# Reshaping a minibinder for a bacterial thioesterase

Target, a thioesterase from an Acidimicrobiia bacterium: MTLEPGARGRAERTVGEADTGESVGSSDLPVLATPVVLALCESATLDTLAGSLPETSTSVSMRIHFDHVRPVPIGRTVLAKARLERVEGRRLTFSVEARDGDGDLIGSGRIVRIVVDRERFVQRIPQEP

Starting minibinder, 73 residues: RYTVERRYSPRGLNAVYLKDENGNIRIIPSEIRTPETERILDEAVEAIAKGPSEEEIEEIFDEAVDRLEAVLQ

## The site

The binder meets the target in three places. Its strand, N24 to P29, runs beside the target strand from S61 to D67, with backbone H-bonds to I64 and F66. The loop after it, around I32, rests on target F121 and R124. Its second helix places E58 and D62 against target R63, and D66 and E69 against target R91, while V65, L68 and L72 supply nonpolar contact.

The structures and binding effects described here are all computed; none has been measured. Each trial is compared with the current lead, the best design so far.

## The helix beside M62 and R63

Q: Trial 1 is V65L. V65 sits on the second helix, against target M62 and R63. Does a larger nonpolar side chain help?

A: Predicted binding is weaker, and the starting design stays the current lead. The model finds no reliable placement for the variant, so its contacts cannot be read. One possibility is that the extra bulk does not fit this version of the interface.

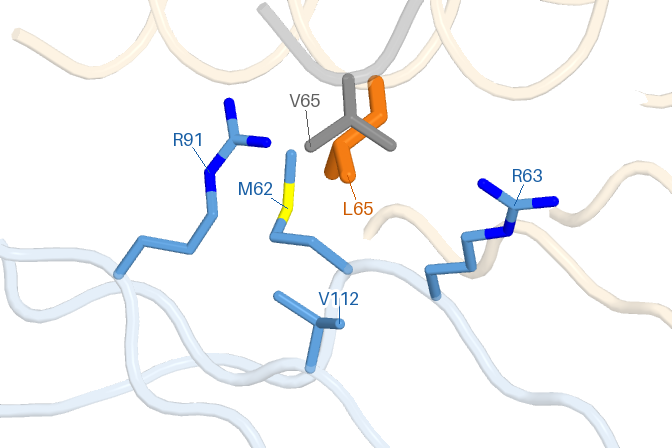
V65L in close-up, old side chain gray, new one orange, with target M62, R63, R91 and V112 in blue. In every panel, a dashed line is a polar contact in that particular model; the text follows the consensus of the predictions, so the two can differ.

Q: Trial 2 is E58D. On the same helix, E58 forms a salt bridge with target R63. Can a shorter acid do the same job?

A: The mutation is predicted to be deleterious, and the lead is unchanged. The pose is again too uncertain to show new contacts. Since the charge is the same, the shorter reach of D58 is a plausible cause.

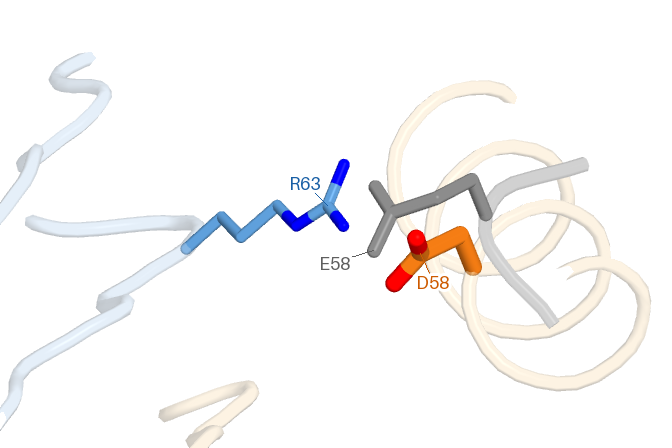
E58D in close-up, with target R63.

## The loop at F121 and the strand at M62

Q: Trial 3 is I32V. I32 lies in the loop after the strand and packs against target F121 and R124. What does trimming it do?

A: V32 scores below the current lead, which stands. No dependable pose emerges, so the contacts are silent. V is smaller than I, and may fill the space beside F121 less well.

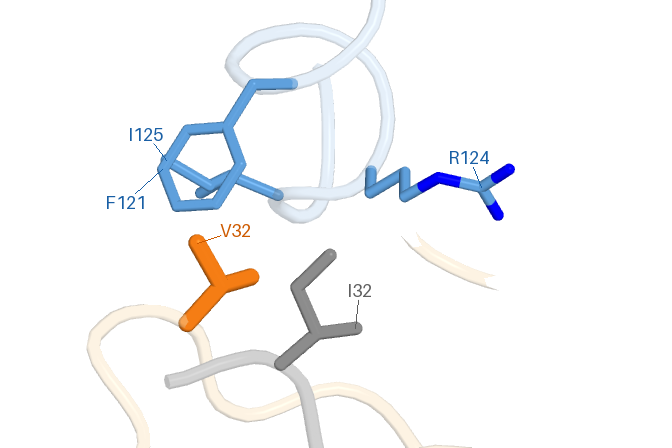
I32V in close-up, with target F121, R124 and I125.

Q: Trial 4 is P29T. P29, at the end of the strand, packs on target S61 and M62. What if it becomes T?

A: Predicted binding is stronger, and P29T becomes the current lead. T29 still packs on M62 and now pairs with it through backbone H-bonds. P has a backbone poorly suited to strand pairing, so relieving that limit probably helps.

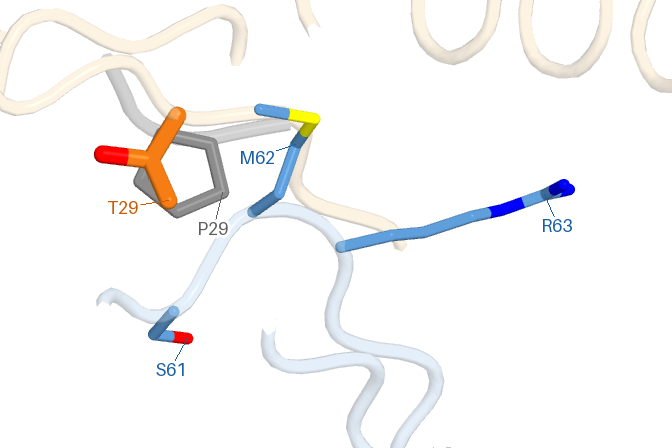
P29T in close-up, with target S61, M62 and R63.

## The chain's end and the strand at H65

Q: Trial 5 is Q73W. Q73 is the binder's last residue, and in the current lead its backbone H-bonds to target R120. Does a large aromatic side chain add anything?

A: It is predicted to be neutral, so the lead carries on without it. W73 packs on target R90 and V116, but the H-bond to R120 is gone. The gain and the loss may roughly cancel.

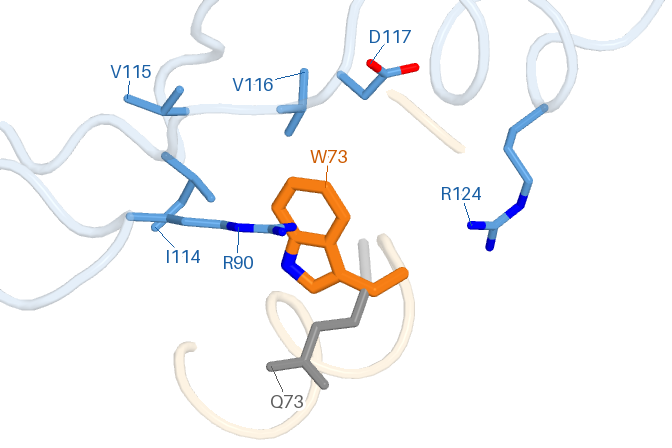
Q73W in close-up, with target R90, I114, V115, V116, D117 and R124.

Q: Trial 6 is R26L. R26, on the strand, packs on target H65. Would a nonpolar residue serve as well?

A: L26 underperforms in silico, and the mutation is dropped. It still packs on H65, but neighboring N24 loses its H-bond to target D67. That loss may contribute, though the contacts at position 26 itself do not explain the result.

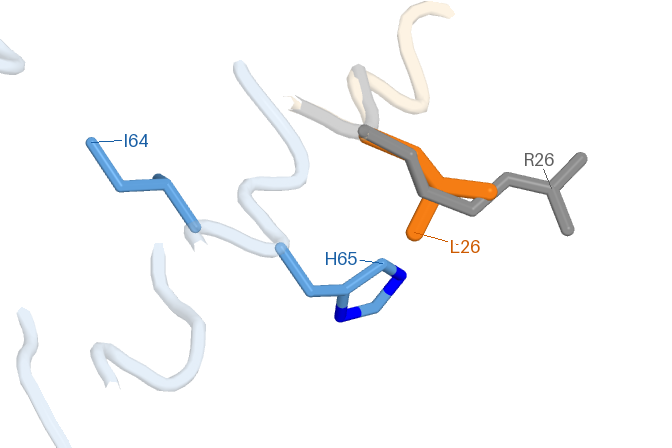
R26L in close-up, with target I64 and H65.

## The helix at R63 and the loop near P126

Q: Trial 7 is E58I. E58 still holds its salt bridge with target R63. What happens when the acid gives way to a nonpolar side chain?

A: The change is expected to reduce affinity, and the lead stays put. I58 makes only slight contact with R63, and binder F61 stops packing there too. Losing the negative charge opposite an arginine is the likely reason.

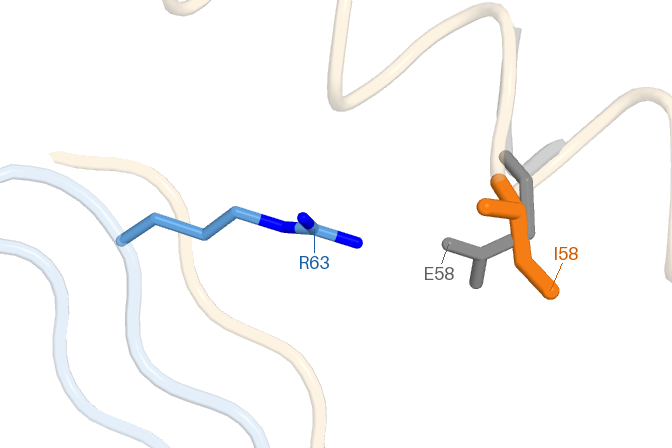
E58I in close-up, with target R63.

Q: Trial 8 is R33M. R33, in the loop, has only a glancing contact with target P126. Does its identity matter?

A: Predicted binding is essentially level, so the current lead is kept. M33 has no lasting contact with the target, and T29 stops packing on M62. With so little contact at the outset, there was probably little to lose.

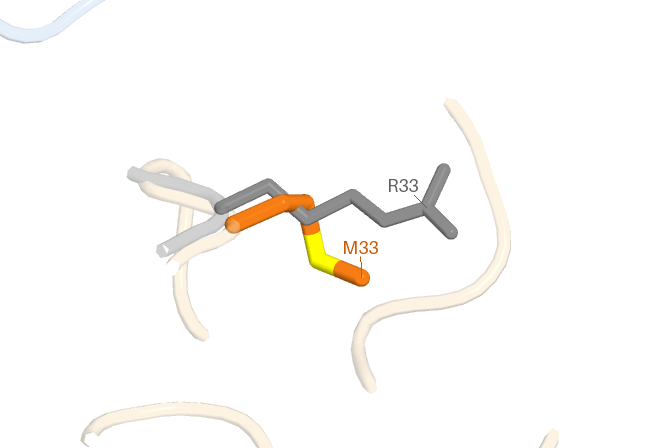
R33M in close-up, where no target residue is close enough to be drawn.

Q: Trial 9 is V65D. In the current lead, V65 packs on target R63. Could an acid here gain from that arginine?

A: D65 ranks lower in the predictions, and the lead is unchanged. It does form a salt bridge with R63 and touches M62, yet L72 loses its packing on M62 and N24 its H-bond to D67. A charged group may be a poor match for the nonpolar side of this spot.

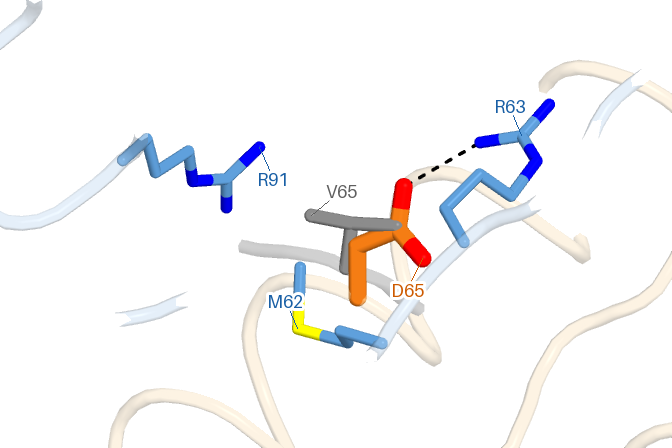
V65D in close-up, with target M62, R63 and R91.

## Strand and helix together

Q: Trial 10 combines I25F, E58L and D62N. I25, on the strand, packs on target T34 and shares backbone H-bonds with F66; E58 and D62 both form salt bridges with R63. How does the trio fare?

A: Predicted binding is much weaker, and none of the three is carried forward. The pose is not trustworthy enough to show contacts. Two negative charges facing R63 disappear, which may matter, but the trial cannot separate the mutations.

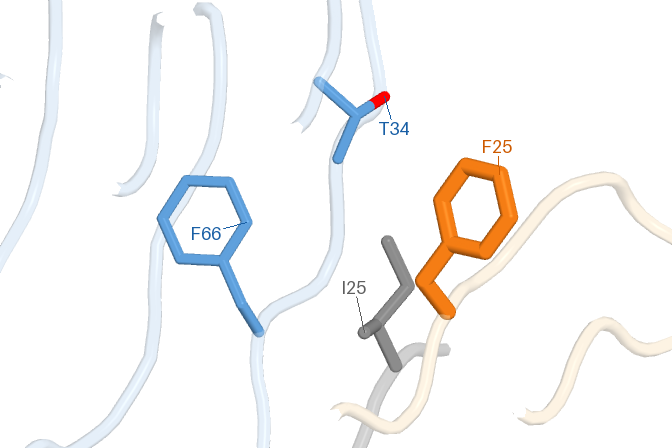
I25F in close-up, with target T34 and F66.

Q: Trial 11 puts V65L on the current lead, which now has T29. V65 packs on target R63. Does the larger side chain behave differently here?

A: This time it outperforms the lead in silico and replaces it. L65 packs on R63, R91 and V112, although T29 gives up its packing on M62. The larger nonpolar side chain seems to reach more of the target. Only position 29 differs from the background of trial 1, so context matters, but the contacts do not show how.

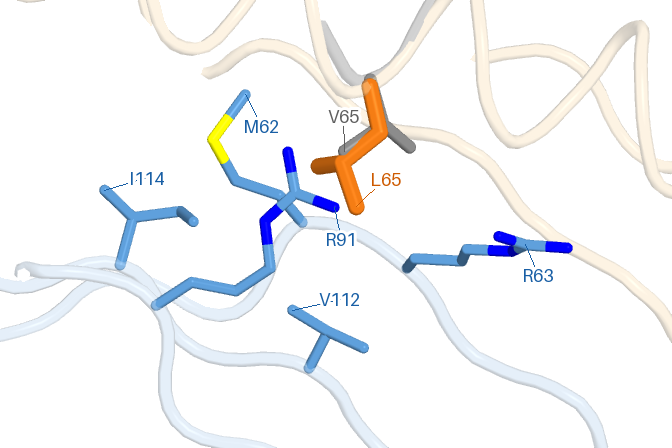
V65L in close-up, with target M62, R63, R91, V112 and I114.

Q: Trial 12 combines R11F, D62P and E69Q. R11, in a loop, only grazes target I125; D62 on the helix pairs with R63; E69 forms a salt bridge with R91 and packs on I114. What comes of changing all three?

A: The combination scores far below the current lead, which stays. No confident contacts can be read. P is generally disruptive inside a helix, so D62P is a suspect, but the shared result cannot be assigned to it.

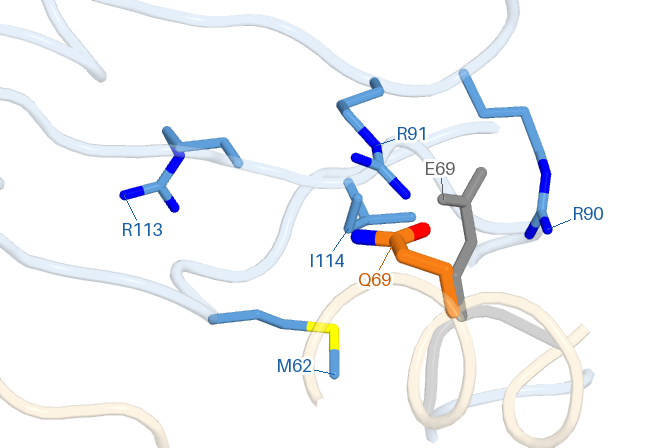
E69Q in close-up, laid onto the earlier design's pose, with target M62, R90, R91, R113 and I114.

## The strand from H65 to the loop

Q: Trial 13 is R26K. R26 packs on target H65. Is another positively charged side chain an even swap?

A: It is predicted to be deleterious, and R26 remains. K26 still packs on H65, but N24 loses its H-bonds to both H65 and D67. T29 packing on M62 and a Q73 H-bond to R90 apparently do not make up for this.

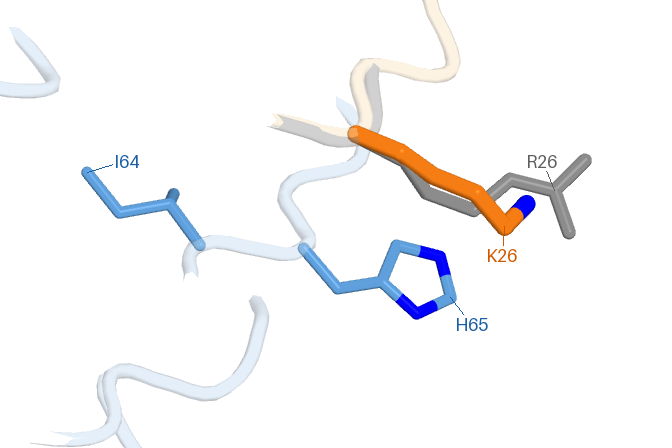
R26K in close-up, with target I64 and H65.

Q: Trial 14 combines T29Q, I32L and T34I. T29 pairs with target M62 through backbone H-bonds, I32 packs on F121 and R124, and T34, in the loop, has no steady contact. What do the three do together?

A: Together they are expected to enhance affinity, and all three join the current lead. Q29 keeps the pairing with M62, packs on S61 and M62, and adds H-bonds to E42 and S61. L32 reaches I125 as well as F121 and R124, and I34 packs on P126. Added polar and nonpolar contact fits the gain, but no single mutation can claim it.

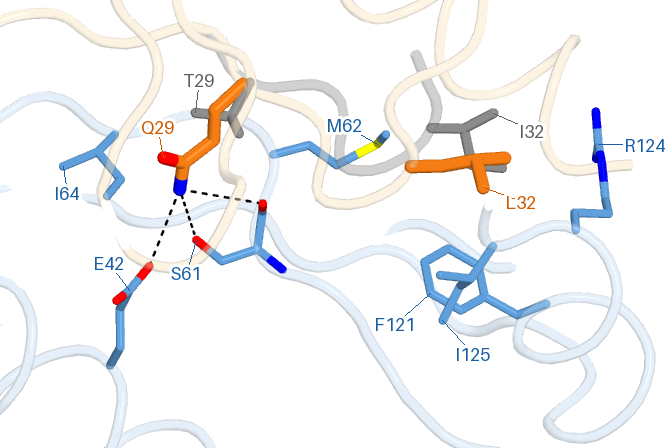
T29Q and I32L in close-up, with target E42, S61, M62, I64, F121, R124 and I125.

## The acids and the loop revisited

Q: Trial 15 is E58L. E58 forms its salt bridge with target R63 in the new lead too. Is a nonpolar side chain tolerated now?

A: Predicted binding is weaker, so E58 stays. L58 hardly meets R63, and N24 loses its H-bond to D67. As with I58, the missing negative charge is the simplest explanation.

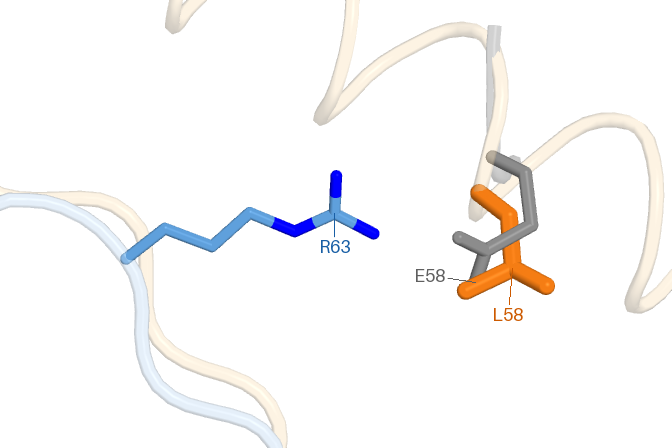
E58L in close-up, with target R63.

Q: Trial 16 combines Q29P, L32E and A70E. Q29 H-bonds to target E42 and S61 and pairs with M62; L32 packs on F121, R124 and I125; A70, on the helix, has no steady contact. What follows?

A: The variant falls far below the lead in silico, and the lead is retained. Its pose is too unsure to list contacts. Replacing nonpolar L32 with an acid beside F121 and I125 could hurt, as could restoring P29, but the two are not separated.

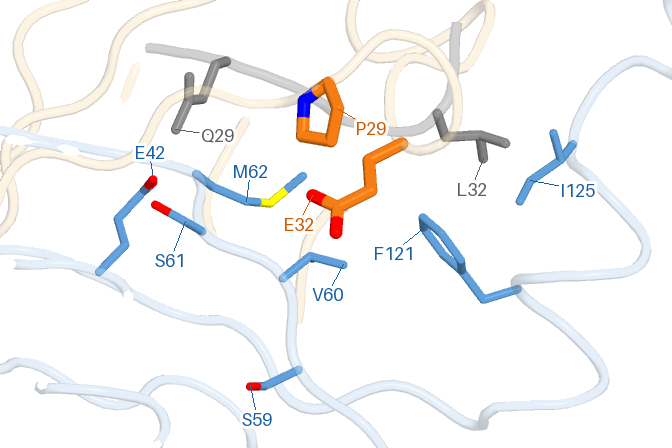
Q29P and L32E in close-up, laid onto the earlier design's pose, with target E42, S59, V60, S61, M62, F121 and I125.

Q: Trial 17 is R26D. R26 packs on target H65. What if its charge is reversed?

A: The predictions call it a tie, and the current lead keeps R26. D26 gains a salt bridge with R63 and an H-bond to H65, while E58 loses its salt bridge with R63 and N24 its H-bonds to H65 and D67. One acid may simply be standing in for another at R63.

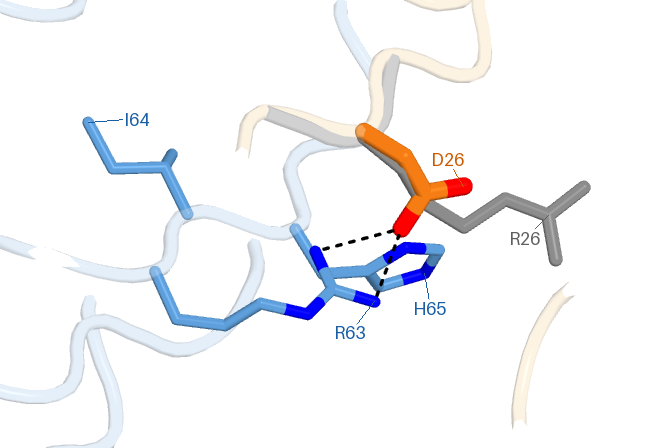
R26D in close-up, with target R63, I64 and H65.

## Across strand, loop and helix

Q: Trial 18 combines I28M, L32F and L68I. I28, on the strand, lightly touches target M62 and R63; L32 packs on F121, R124 and I125; L68, on the helix, packs on M62. Can these nonpolar residues be exchanged for others?

A: Predicted binding drops sharply, and the lead is unchanged. M28 and I68 both pack on the target, but F32 no longer touches R124, I34 leaves P126, and N24 loses its H-bonds to H65 and D67. These losses fit the direction of the result without clearly explaining its size.

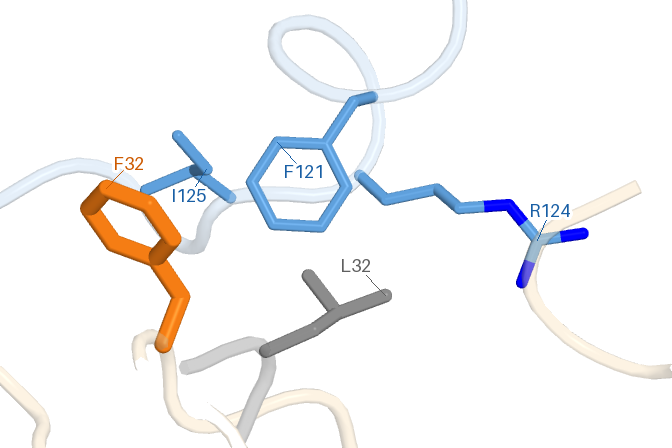
L32F in close-up, with target F121, R124 and I125.

Q: Trial 19 combines I25M, F61Y and E69M. I25 packs on target T34 and pairs with F66, F61 only brushes R63, and E69 forms a salt bridge with R91. How do the replacements compare?

A: They are predicted to be deleterious as a set, and none is adopted. M25 and Y61 keep the old contacts, while M69 packs on R91 and I114 without the salt bridge. G23 and N24 also lose H-bonds. The lost charge pairing at R91 is a reasonable suspect, not an isolated cause.

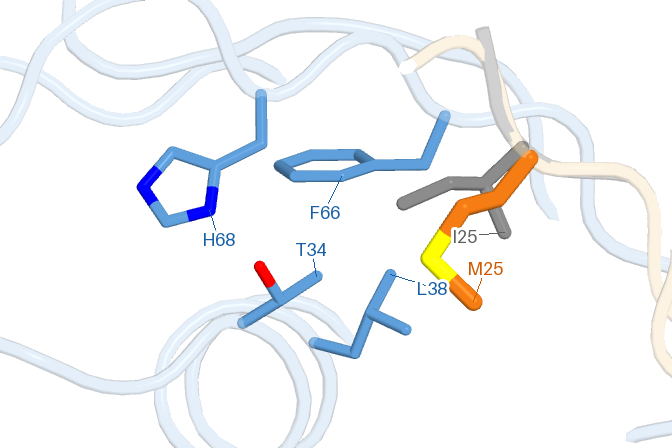
I25M in close-up, with target T34, L38, F66 and H68.

## The final design

The best design overall is the lead set in trial 14. It carries P29Q, I32L, T34I and V65L relative to the start, and its predicted binding is far stronger.

Final minibinder: RYTVERRYSPRGLNAVYLKDENGNIRIIQSELRIPETERILDEAVEAIAKGPSEEEIEEIFDEALDRLEAVLQ

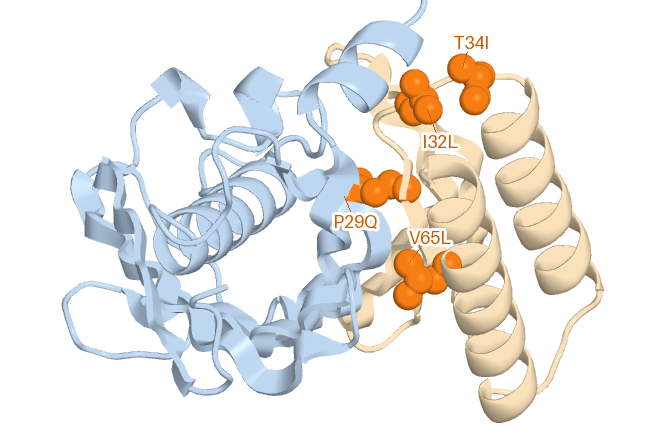
The whole final complex, target pale blue and binder pale orange, with the side chains that differ from the start as orange spheres.

## What this target wants from a binder

The predictions favor a negative charge opposite target R63. At position 58, E is preferred to D, I and L, which suggests that both charge and length count. D62 and E69 also face arginines, but they were changed only in combinations, so their individual worth is less certain.

Position 65 favors a nonpolar side chain, with L best once P29 is gone. The same L does worse beside P29, and D does worse even with a new salt bridge.

At position 29, the strand favors a residue that can pair with target M62. T improves on P, and Q belongs to a combination that improves further. Bringing P back coincides with a large predicted loss, though alongside other mutations.

Position 32 appears to want a mid-sized nonpolar side chain against F121 and R124. V is worse than I, L arrives in a successful combination, and E and F appear only in poor ones.

At position 26, R is favored over L and K, while D is about equal. Keeping N24 bonded to H65 and D67 looks worthwhile, though D26 shows that its loss can be offset. Positions 33 and 73 tolerate the single changes tried, so they offer less leverage.